The starting design is a nanobody directed at an SMI1/KNR4 family protein from Streptomyces.

The target sequence, which may be one domain of the protein: MRRVISELMARRINEYLADPSGASAIPRIYPPASQQEISQLEATAGQLLDSYYREFLSVTDGMDGFYLSHCVLGCRNRSGGRGAGVLQFRDGTREDGTPADVGLPDDVMLFPVSVNRDVSQAIFMIDCPDVLPERIW

The starting nanobody: QVQLVESGGGLVQAGGSLRLSCAASGSTFSTYNMGWYRQAPGKQRDFLAVIYTGGRTRYADSVKGRFTISRDNAKNTAYLQMNSLKVEDTAVYYCAALDPRYYDKQYWGQGTQVTVSS

The predicted pose of the binder on its target:
């Protein structure tokens, strides 16, 4: 995981340096989450965290500017801003019946792991291998 | 509103077995995912297992193969069968009712102490 993140950072730095317009941005990384912080996040999620997401958090506790306008949510960046606002977006998505419309079961727990700048898109971690083998939605 | 009461904790020797129960009251039990967690002194509360309303189960790696979660909707009760207990399993064990429709509404029991002696 550390190597993958380092390679990503190197590519994004090179893109930044090659762009005279200044529109490219270098992602912001953070000090790693402790195993205690990750375990507390897992309790809040109401499901096992994905093993790659745990490994990611052990290298960097989230990331700003990960993909387009998305950030990756960590342990420490969920209490304010778009990290808090994503919970309202999730509740609206649940109330609209969107998970059922795409075949997810009624008992799926939607845990936000990524959100865009204006809180109009999110990526959720799920645990429904019989319906969808991926851990993200 | 749901109220949860854990029972079945106590003192057990290493290698022994114990069965925890979580009795629910005050709401429709069958609509909740049910989870078991534990907390050792000075540590955060750790996820152990979940049983979904459809009956599917998931386990933390630390307990997989030793612990079994189950539910009986007719009795409004969830269970945790703990086998091959180790001294490091010593903790307060909590059950939780997890509402997938309103996930901010997590209901917790008071906890039951499990102590594993060598």
């Amino acid at each position: 995981m550390r190597r993958v993140i380092s390679e990503l950072m190197a590519r994004r730095i090179n893109e930044y340096l090659a762009d005279p317009s200044g529109a490219s941005a270098i992602p912001r990384i953070y000090p790693p989450a402790s195993q205690q912080e990750i375990s507390q996040l897992e309790a809040t999620a109401g499901q096992l965290l994905d093993s790659y997401y745990r490994e990611f958090l052990s290298v960097t506790d989230g990331m700003d500017g990960f993909y387009l306008s998305h950030c990756v949510l960590g342990c420490r960046n969920r209490s304010g801003g778009r990290g808090a606002g994503v919970l309202q977006f999730r509740d609206g998505t649940r109330e609209d019946g969107t998970p059922a419309d795409v075949g997810l079961p009624d008992d799926v727990m939607l845990f936000p792991v990524s959100v865009n700048r204006d809180v109009s898109q999110a990526i959720f971690m799920i645990d429904c291998p019989d319906v969808l083998p991926e851990r993200i939605w | 509103q749901v109220q949860l009461v854990e029972s079945g904790g106590g003192l057990v020797q290493a290698g022994g077995s114990l069965r925890l129960s979580c009795a629910a009251s005050g709401s429709t039990f069958s609509t909740y995912n049910m989870g078991w967690y534990r907390q050792a002194p000075g540590k955060q509360r750790d996820f152990l297992a979940v049983i979904y309303t459809g009956g599917r189960t998931r386990y933390a790696d630390s307990v997989k193969g030793r612990f079994t979660i189950s539910r009986d909707n007719a009795k409004n009760t969830a269970y945790l069968q703990m086998n091959s207990l180790k001294v490091e399993d010593t903790a307060v064990y909590y059950c939780a009712a997890l509402d997938p429709r309103y996930y901010d509404k997590q209901y917790w029991g008071q906890g039951t102490q499990v102590t594993v002696s060598s």

Residues are numbered sequentially along each chain, without antibody numbering. All structures and binding effects here are computed rather than measured, so they may be mistaken.

The nanobody's CDR1 and CDR2 loops gather around the target's D107, with CDR2 also reaching D127. CDR3 lies against the target helix carrying L87 and R90, while framework residues rest on the stretch from Q36 to L48.

## Position 58

Can phenylalanine stand in for arginine in CDR2? R58F is predicted to diminish binding sharply. The arginine packs against the target's D127 and P129 and forms a salt bridge with D127. A neutral ring cannot pair with that charge, which may be why no reliable pose emerges.

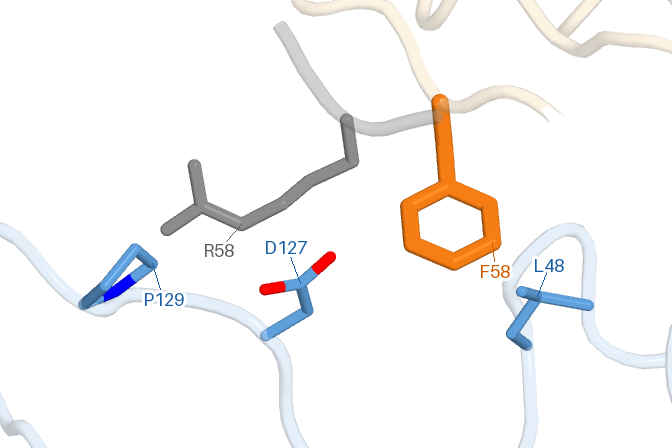
R58F beside the target's L48, D127 and P129, with the old side chain in gray, the new one in orange and target residues in blue. Dashes in these pictures mark polar contacts in a single prediction; a bond that most other predictions lack is treated as absent in the text.

## Positions 52, 59 and 99

What does Y52F/Y59K/D99K do across CDR2 and CDR3? It is predicted to impair binding severely, leaving no convincing pose. Y52F removes the hydroxyl that can hydrogen-bond to the target's D127, while the lysines replace residues that only graze its L48 and M109. Any of these could be responsible.

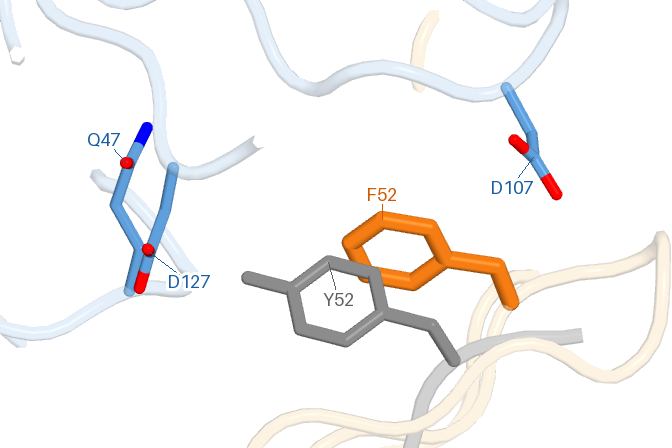
Y52F near the target's Q47, D107 and D127.

## Position 103

What happens when Y103S shrinks a CDR3 side chain? Binding is predicted to improve, and the mutation is kept. Tyrosine packs on the target's L87 and R90, whereas serine hydrogen-bonds to R90. The nanobody loses its Y52 hydrogen bond to D127 and its D104 salt bridge to R90, so the contacts do not fully explain the gain.

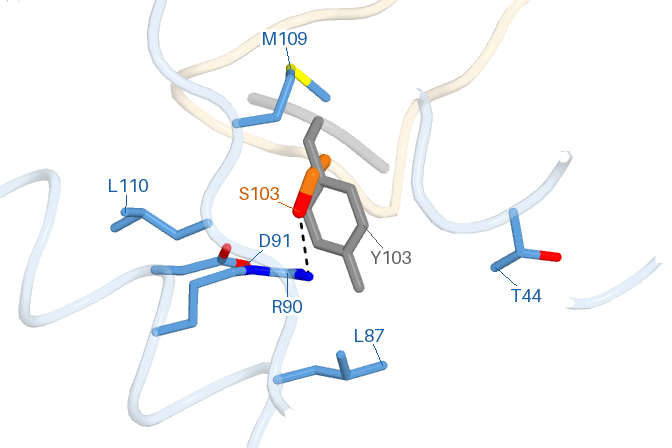
Y103S with the target's L87, R90 and M109.

## Position 100

Is there room in CDR3 for P100Y? This mutation is predicted to diminish binding and is dropped. Like proline, tyrosine packs on the target's D107 and makes a backbone hydrogen bond to R94, and it also reaches D106. However, the nanobody's T53 and R56 lose contacts with D107, suggesting that the ring disturbs its neighbors.

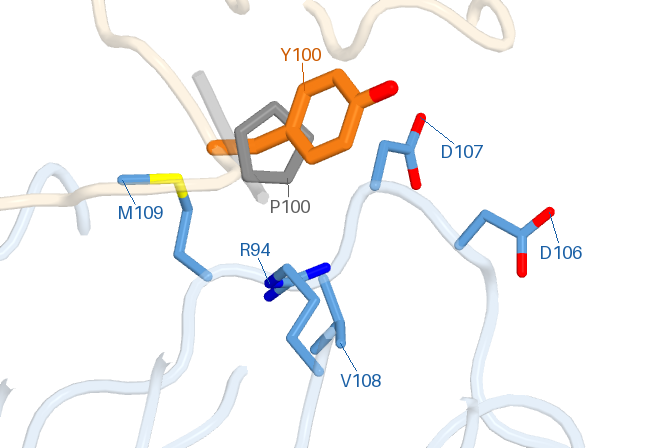
P100Y with the target's R94, D106 and D107.

## Position 33

Can histidine take over from asparagine in CDR1? N33H is predicted to impair binding greatly, and the complex can no longer be modelled with confidence. Asparagine hydrogen-bonds to the backbone of the target's D107. Histidine is polar too, but probably has the wrong shape for that bond.

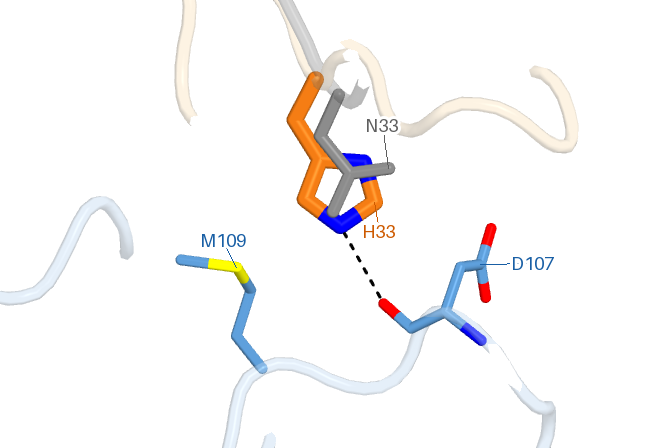
N33H beside the target's D107 and M109.

## Position 56

How does R56Y fare in CDR2? It is predicted to boost binding and joins Y103S in the best design so far. Arginine makes a salt bridge with the target's D107, bonds to the backbone of D127 and touches C128. Tyrosine hydrogen-bonds to D127 and packs on both D127 and P129. A ring against proline plausibly repays the lost charge pair.

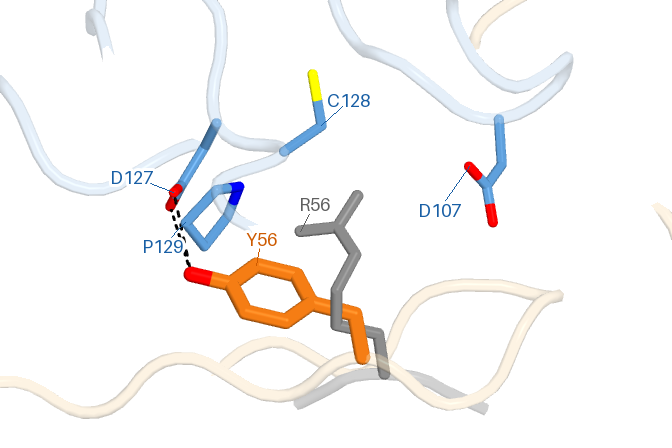
R56Y with the target's D107, D127, C128 and P129.

## Arginine at 33

Does N33R suit the acidic loop opposite CDR1? The mutation is predicted to diminish binding steeply, with no dependable pose. A positive charge looks attractive near the target's D107, but asparagine bonds to that residue's backbone, and arginine is probably too long to do the same.

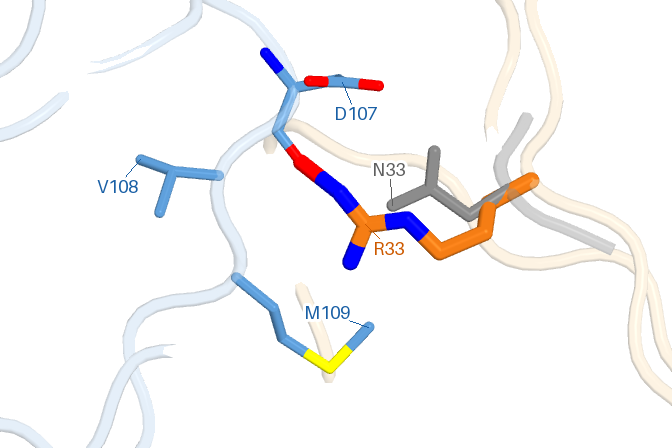
N33R near the target's D107, V108 and M109.

## Positions 59, 98 and 103

What comes of Y59L/L98Y/S103E? Together they are predicted to improve binding, and all three carry forward.

Serine at 103 has by now only a faint contact with the target's R90. Glutamate packs on R90, M109 and L110, forms a salt bridge with R94 and hydrogen-bonds to the L110 backbone, a natural match for this basic patch. Tyrosine at 98 retains leucine's packing on the target's G46 and M109 and adds a hydrogen bond to the A43 backbone. Position 59 just brushes the target's L48 either way.

Elsewhere, the nanobody's W108 settles on A43, while its Q106 gives up bonds to the A43 and T44 backbones. The CDR3 mutations look the likeliest contributors, though none is tested alone.

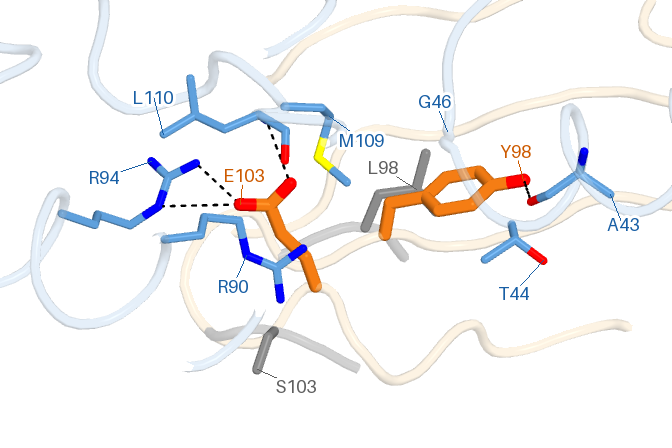
S103E and L98Y with the target's A43, G46, R90, R94, M109 and L110.

## Position 98

What about a larger CDR3 ring, with Y98W? It is predicted to impair binding, so tyrosine stays. Tryptophan preserves the contacts with the target's A43, G46 and M109. Yet the nanobody's Y56 loses its hold on D127, where Y52 bonds instead, and its Q106 leaves T44. The extra bulk may shift the whole nanobody.

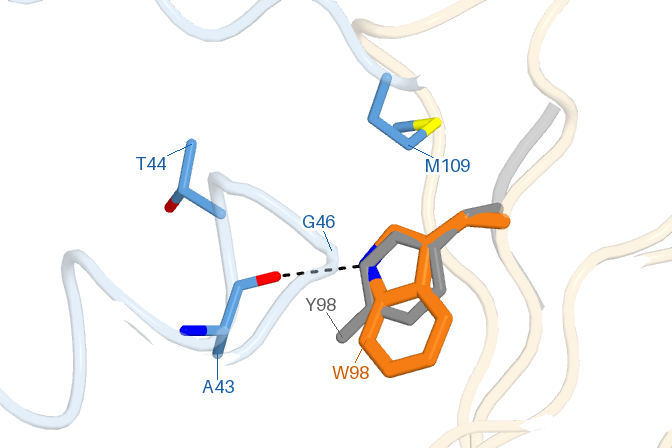
Y98W with the target's A43, G46 and M109.

## Position 50

How does V50Q affect the start of CDR2? Binding is predicted to diminish greatly, and no trustworthy pose is found. Valine hardly meets the target's G46, so lost contacts explain little. A longer, polar side chain may crowd the interface or unsettle the loop.

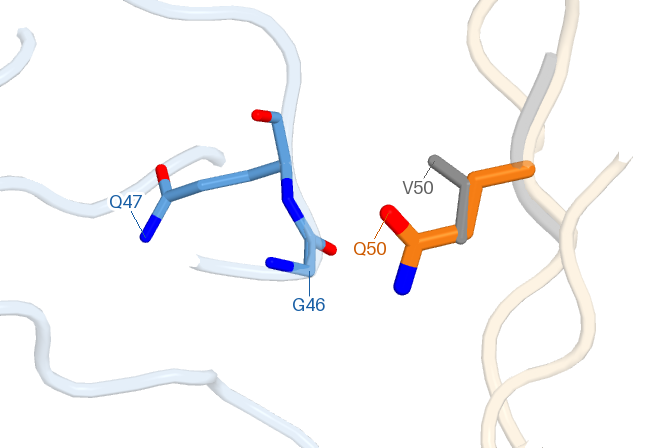
V50Q, laid onto the earlier design's pose, near the target's G46 and Q47.

## Positions 54, 56 and 101

Where does G54R/Y56V/R101K lead? It is predicted to leave binding about the same and is not adopted. Arginine at 54 keeps glycine's backbone bond to the target's D107, adds salt bridges with D107 and D130, and bonds to the D127 backbone. Valine at 56 packs on P129 and D130 but lacks tyrosine's hydrogen bond to D127. Position 101 stays at the fringe of the target's R94. Gains and losses may cancel.

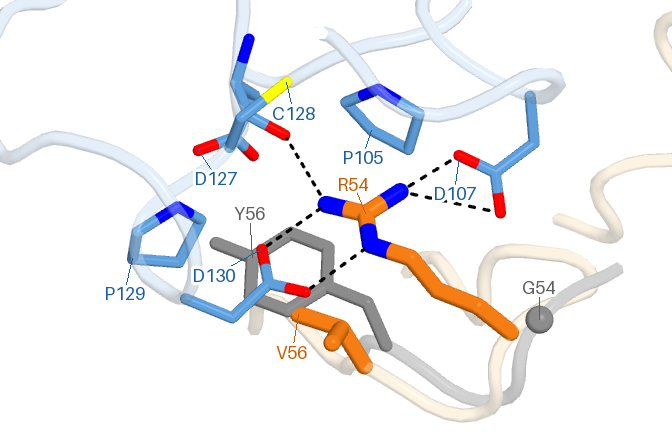
G54R and Y56V with the target's D107, D127, P129 and D130.

## Positions 33, 52 and 56

What if N33H/Y52M/Y56W changes CDR1 and CDR2 together? The combination is predicted to impair binding heavily and yields no credible pose. It replaces residues that hold the target's D107, D127 and P129. N33H alone had a similar effect earlier, so this says little about the other two mutations.

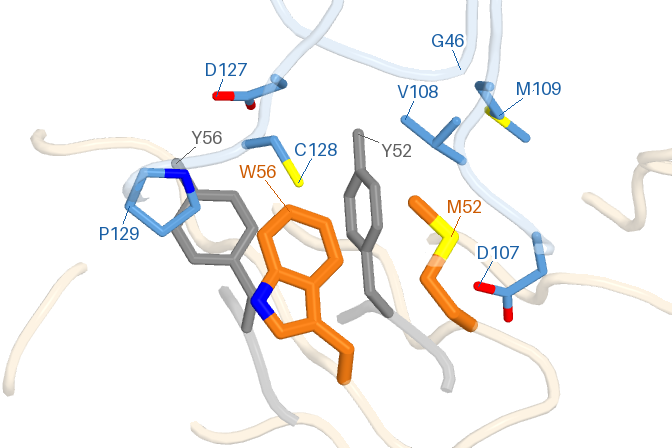
Y52M and Y56W near the target's D107, D127 and P129.

## Tyrosine at 33

Could N33Y work in CDR1? It is predicted to diminish binding drastically, with no well-defined pose. Tyrosine can donate a hydrogen bond, but its hydroxyl sits beyond a bulky ring, probably misplaced for the target's D107 backbone.

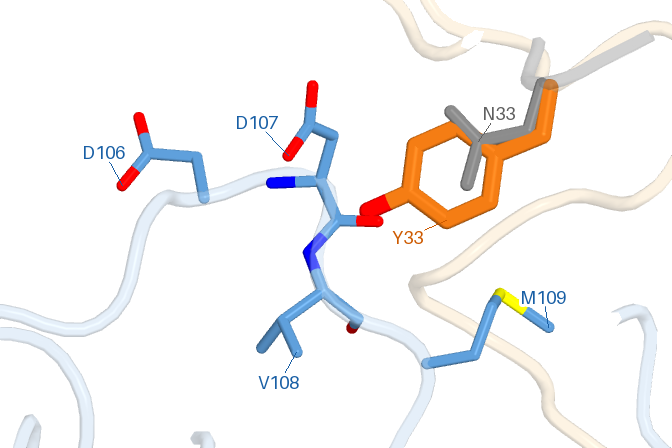
N33Y, laid onto the earlier design's pose, near the target's D106, D107 and M109.

## Serine at 33

And the small, polar option, N33S? This too is predicted to impair binding severely. Serine loses the bond to the target's D107 backbone and only skims M109. The nanobody's Y52 moves from D107 toward M109 and D127, and its T53 and Y56 lose hydrogen bonds. With both larger and smaller replacements faring poorly, asparagine's exact reach seems to matter.

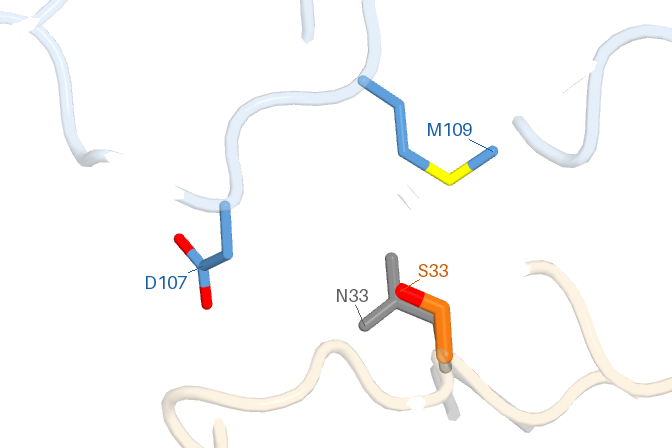
N33S with the target's D107 and M109.

## Position 53

What does T53P do to CDR2? The result is a large predicted drop in binding. Threonine packs on the target's D107 and hydrogen-bonds to it through both side chain and backbone. Proline has neither a hydroxyl nor a backbone NH, and scarcely reaches D107. The nanobody's N33, Y52 and G54 let go of D107 too, suggesting that these contacts depend on one another.

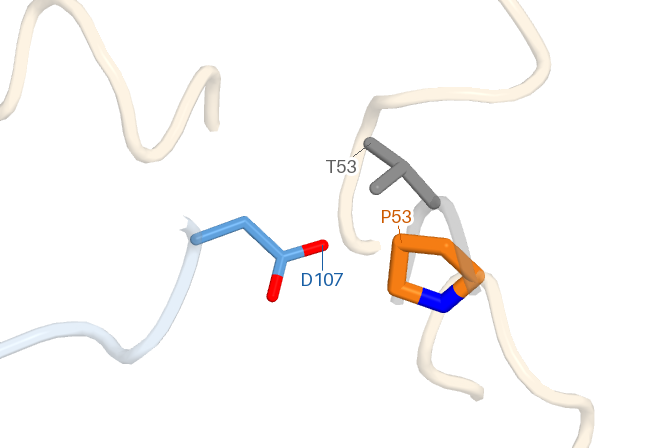
T53P beside the target's D107.

## Glycine at 100

How does CDR3 respond to P100G? The mutation is predicted to diminish binding markedly. Glycine keeps the backbone bond to the target's R94 but loses proline's packing on D107 and M109. The nanobody's N33, Y52 and T53 also lose contacts with D107. As with P100Y, the inference is that proline's compact, rigid ring supports the surrounding network.

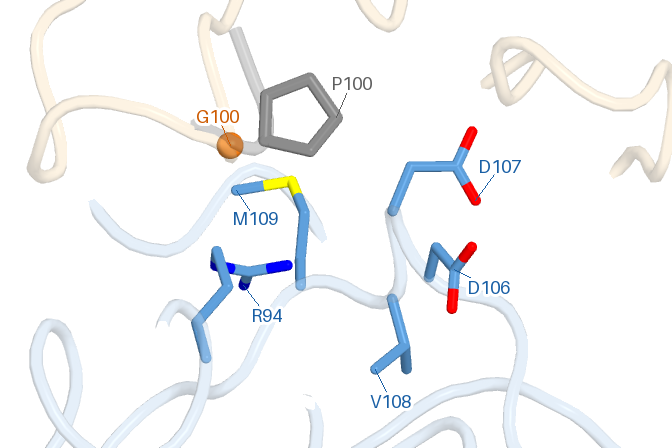
P100G with the target's R94, D107 and M109.

## Positions 52, 101 and 106

What is the effect of Y52H/R101Y/Q106L? Binding is predicted to be greatly impaired, with no reliable pose. Originally, the nanobody's Y52 packs on the target's D107, its Q106 rests on T44 and its R101 is barely involved. Every design that replaces Y52 fares poorly, but each carries other mutations, so its role remains uncertain.

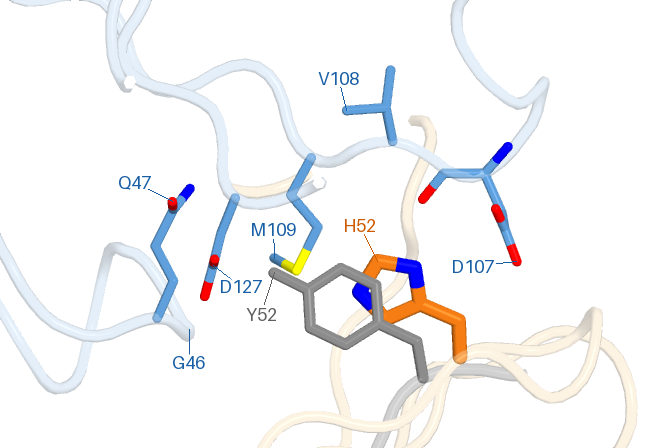
Y52H near the target's D107, M109 and D127.

## What this target wants

The best design overall carries R56Y/Y59L/L98Y/Y103E. It has a confidently modelled interface and is predicted to bind far better than the starting nanobody.

Its sequence: QVQLVESGGGLVQAGGSLRLSCAASGSTFSTYNMGWYRQAPGKQRDFLAVIYTGGYTRLADSVKGRFTISRDNAKNTAYLQMNSLKVEDTAVYYCAAYDPRYEDKQYWGQGTQVTVSS

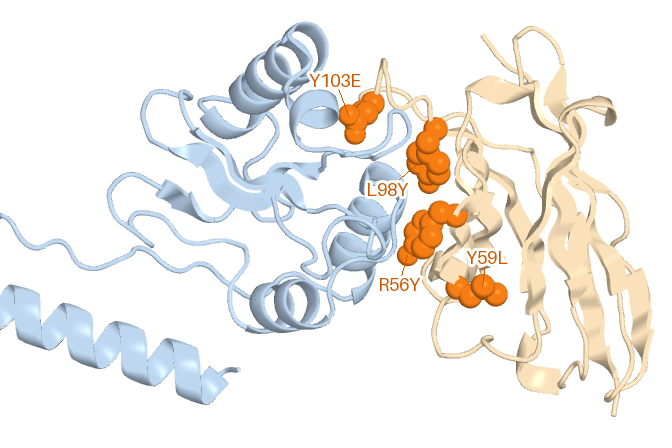
The final complex, with the target in pale blue, the nanobody in pale orange and side chains that differ from the start as orange spheres.

Above all, the predictions favor a precise fit around the target's D107. The nanobody supplies it with asparagine at 33, threonine at 53 and proline at 100, supported by Y52 and the backbone at 54. For the target's D127 and P129, they favor arginine at 58 for charge pairing and tyrosine at 56 for packing and hydrogen bonding.

In CDR3, the favored combination puts glutamate at 103 and aspartate at 104 against the target's R94 and R90, with tyrosine at 98 reaching its A43 backbone. The nanobody's Y37, Q44, F47 and W108 complete the framework side of the interface.

The predictions argue against replacing N33, T53 or P100, placing phenylalanine at 58, or enlarging 50 to glutamine or 98 to tryptophan. A new contact offers little predicted benefit when it loosens the existing hold on the target's D107 or D127.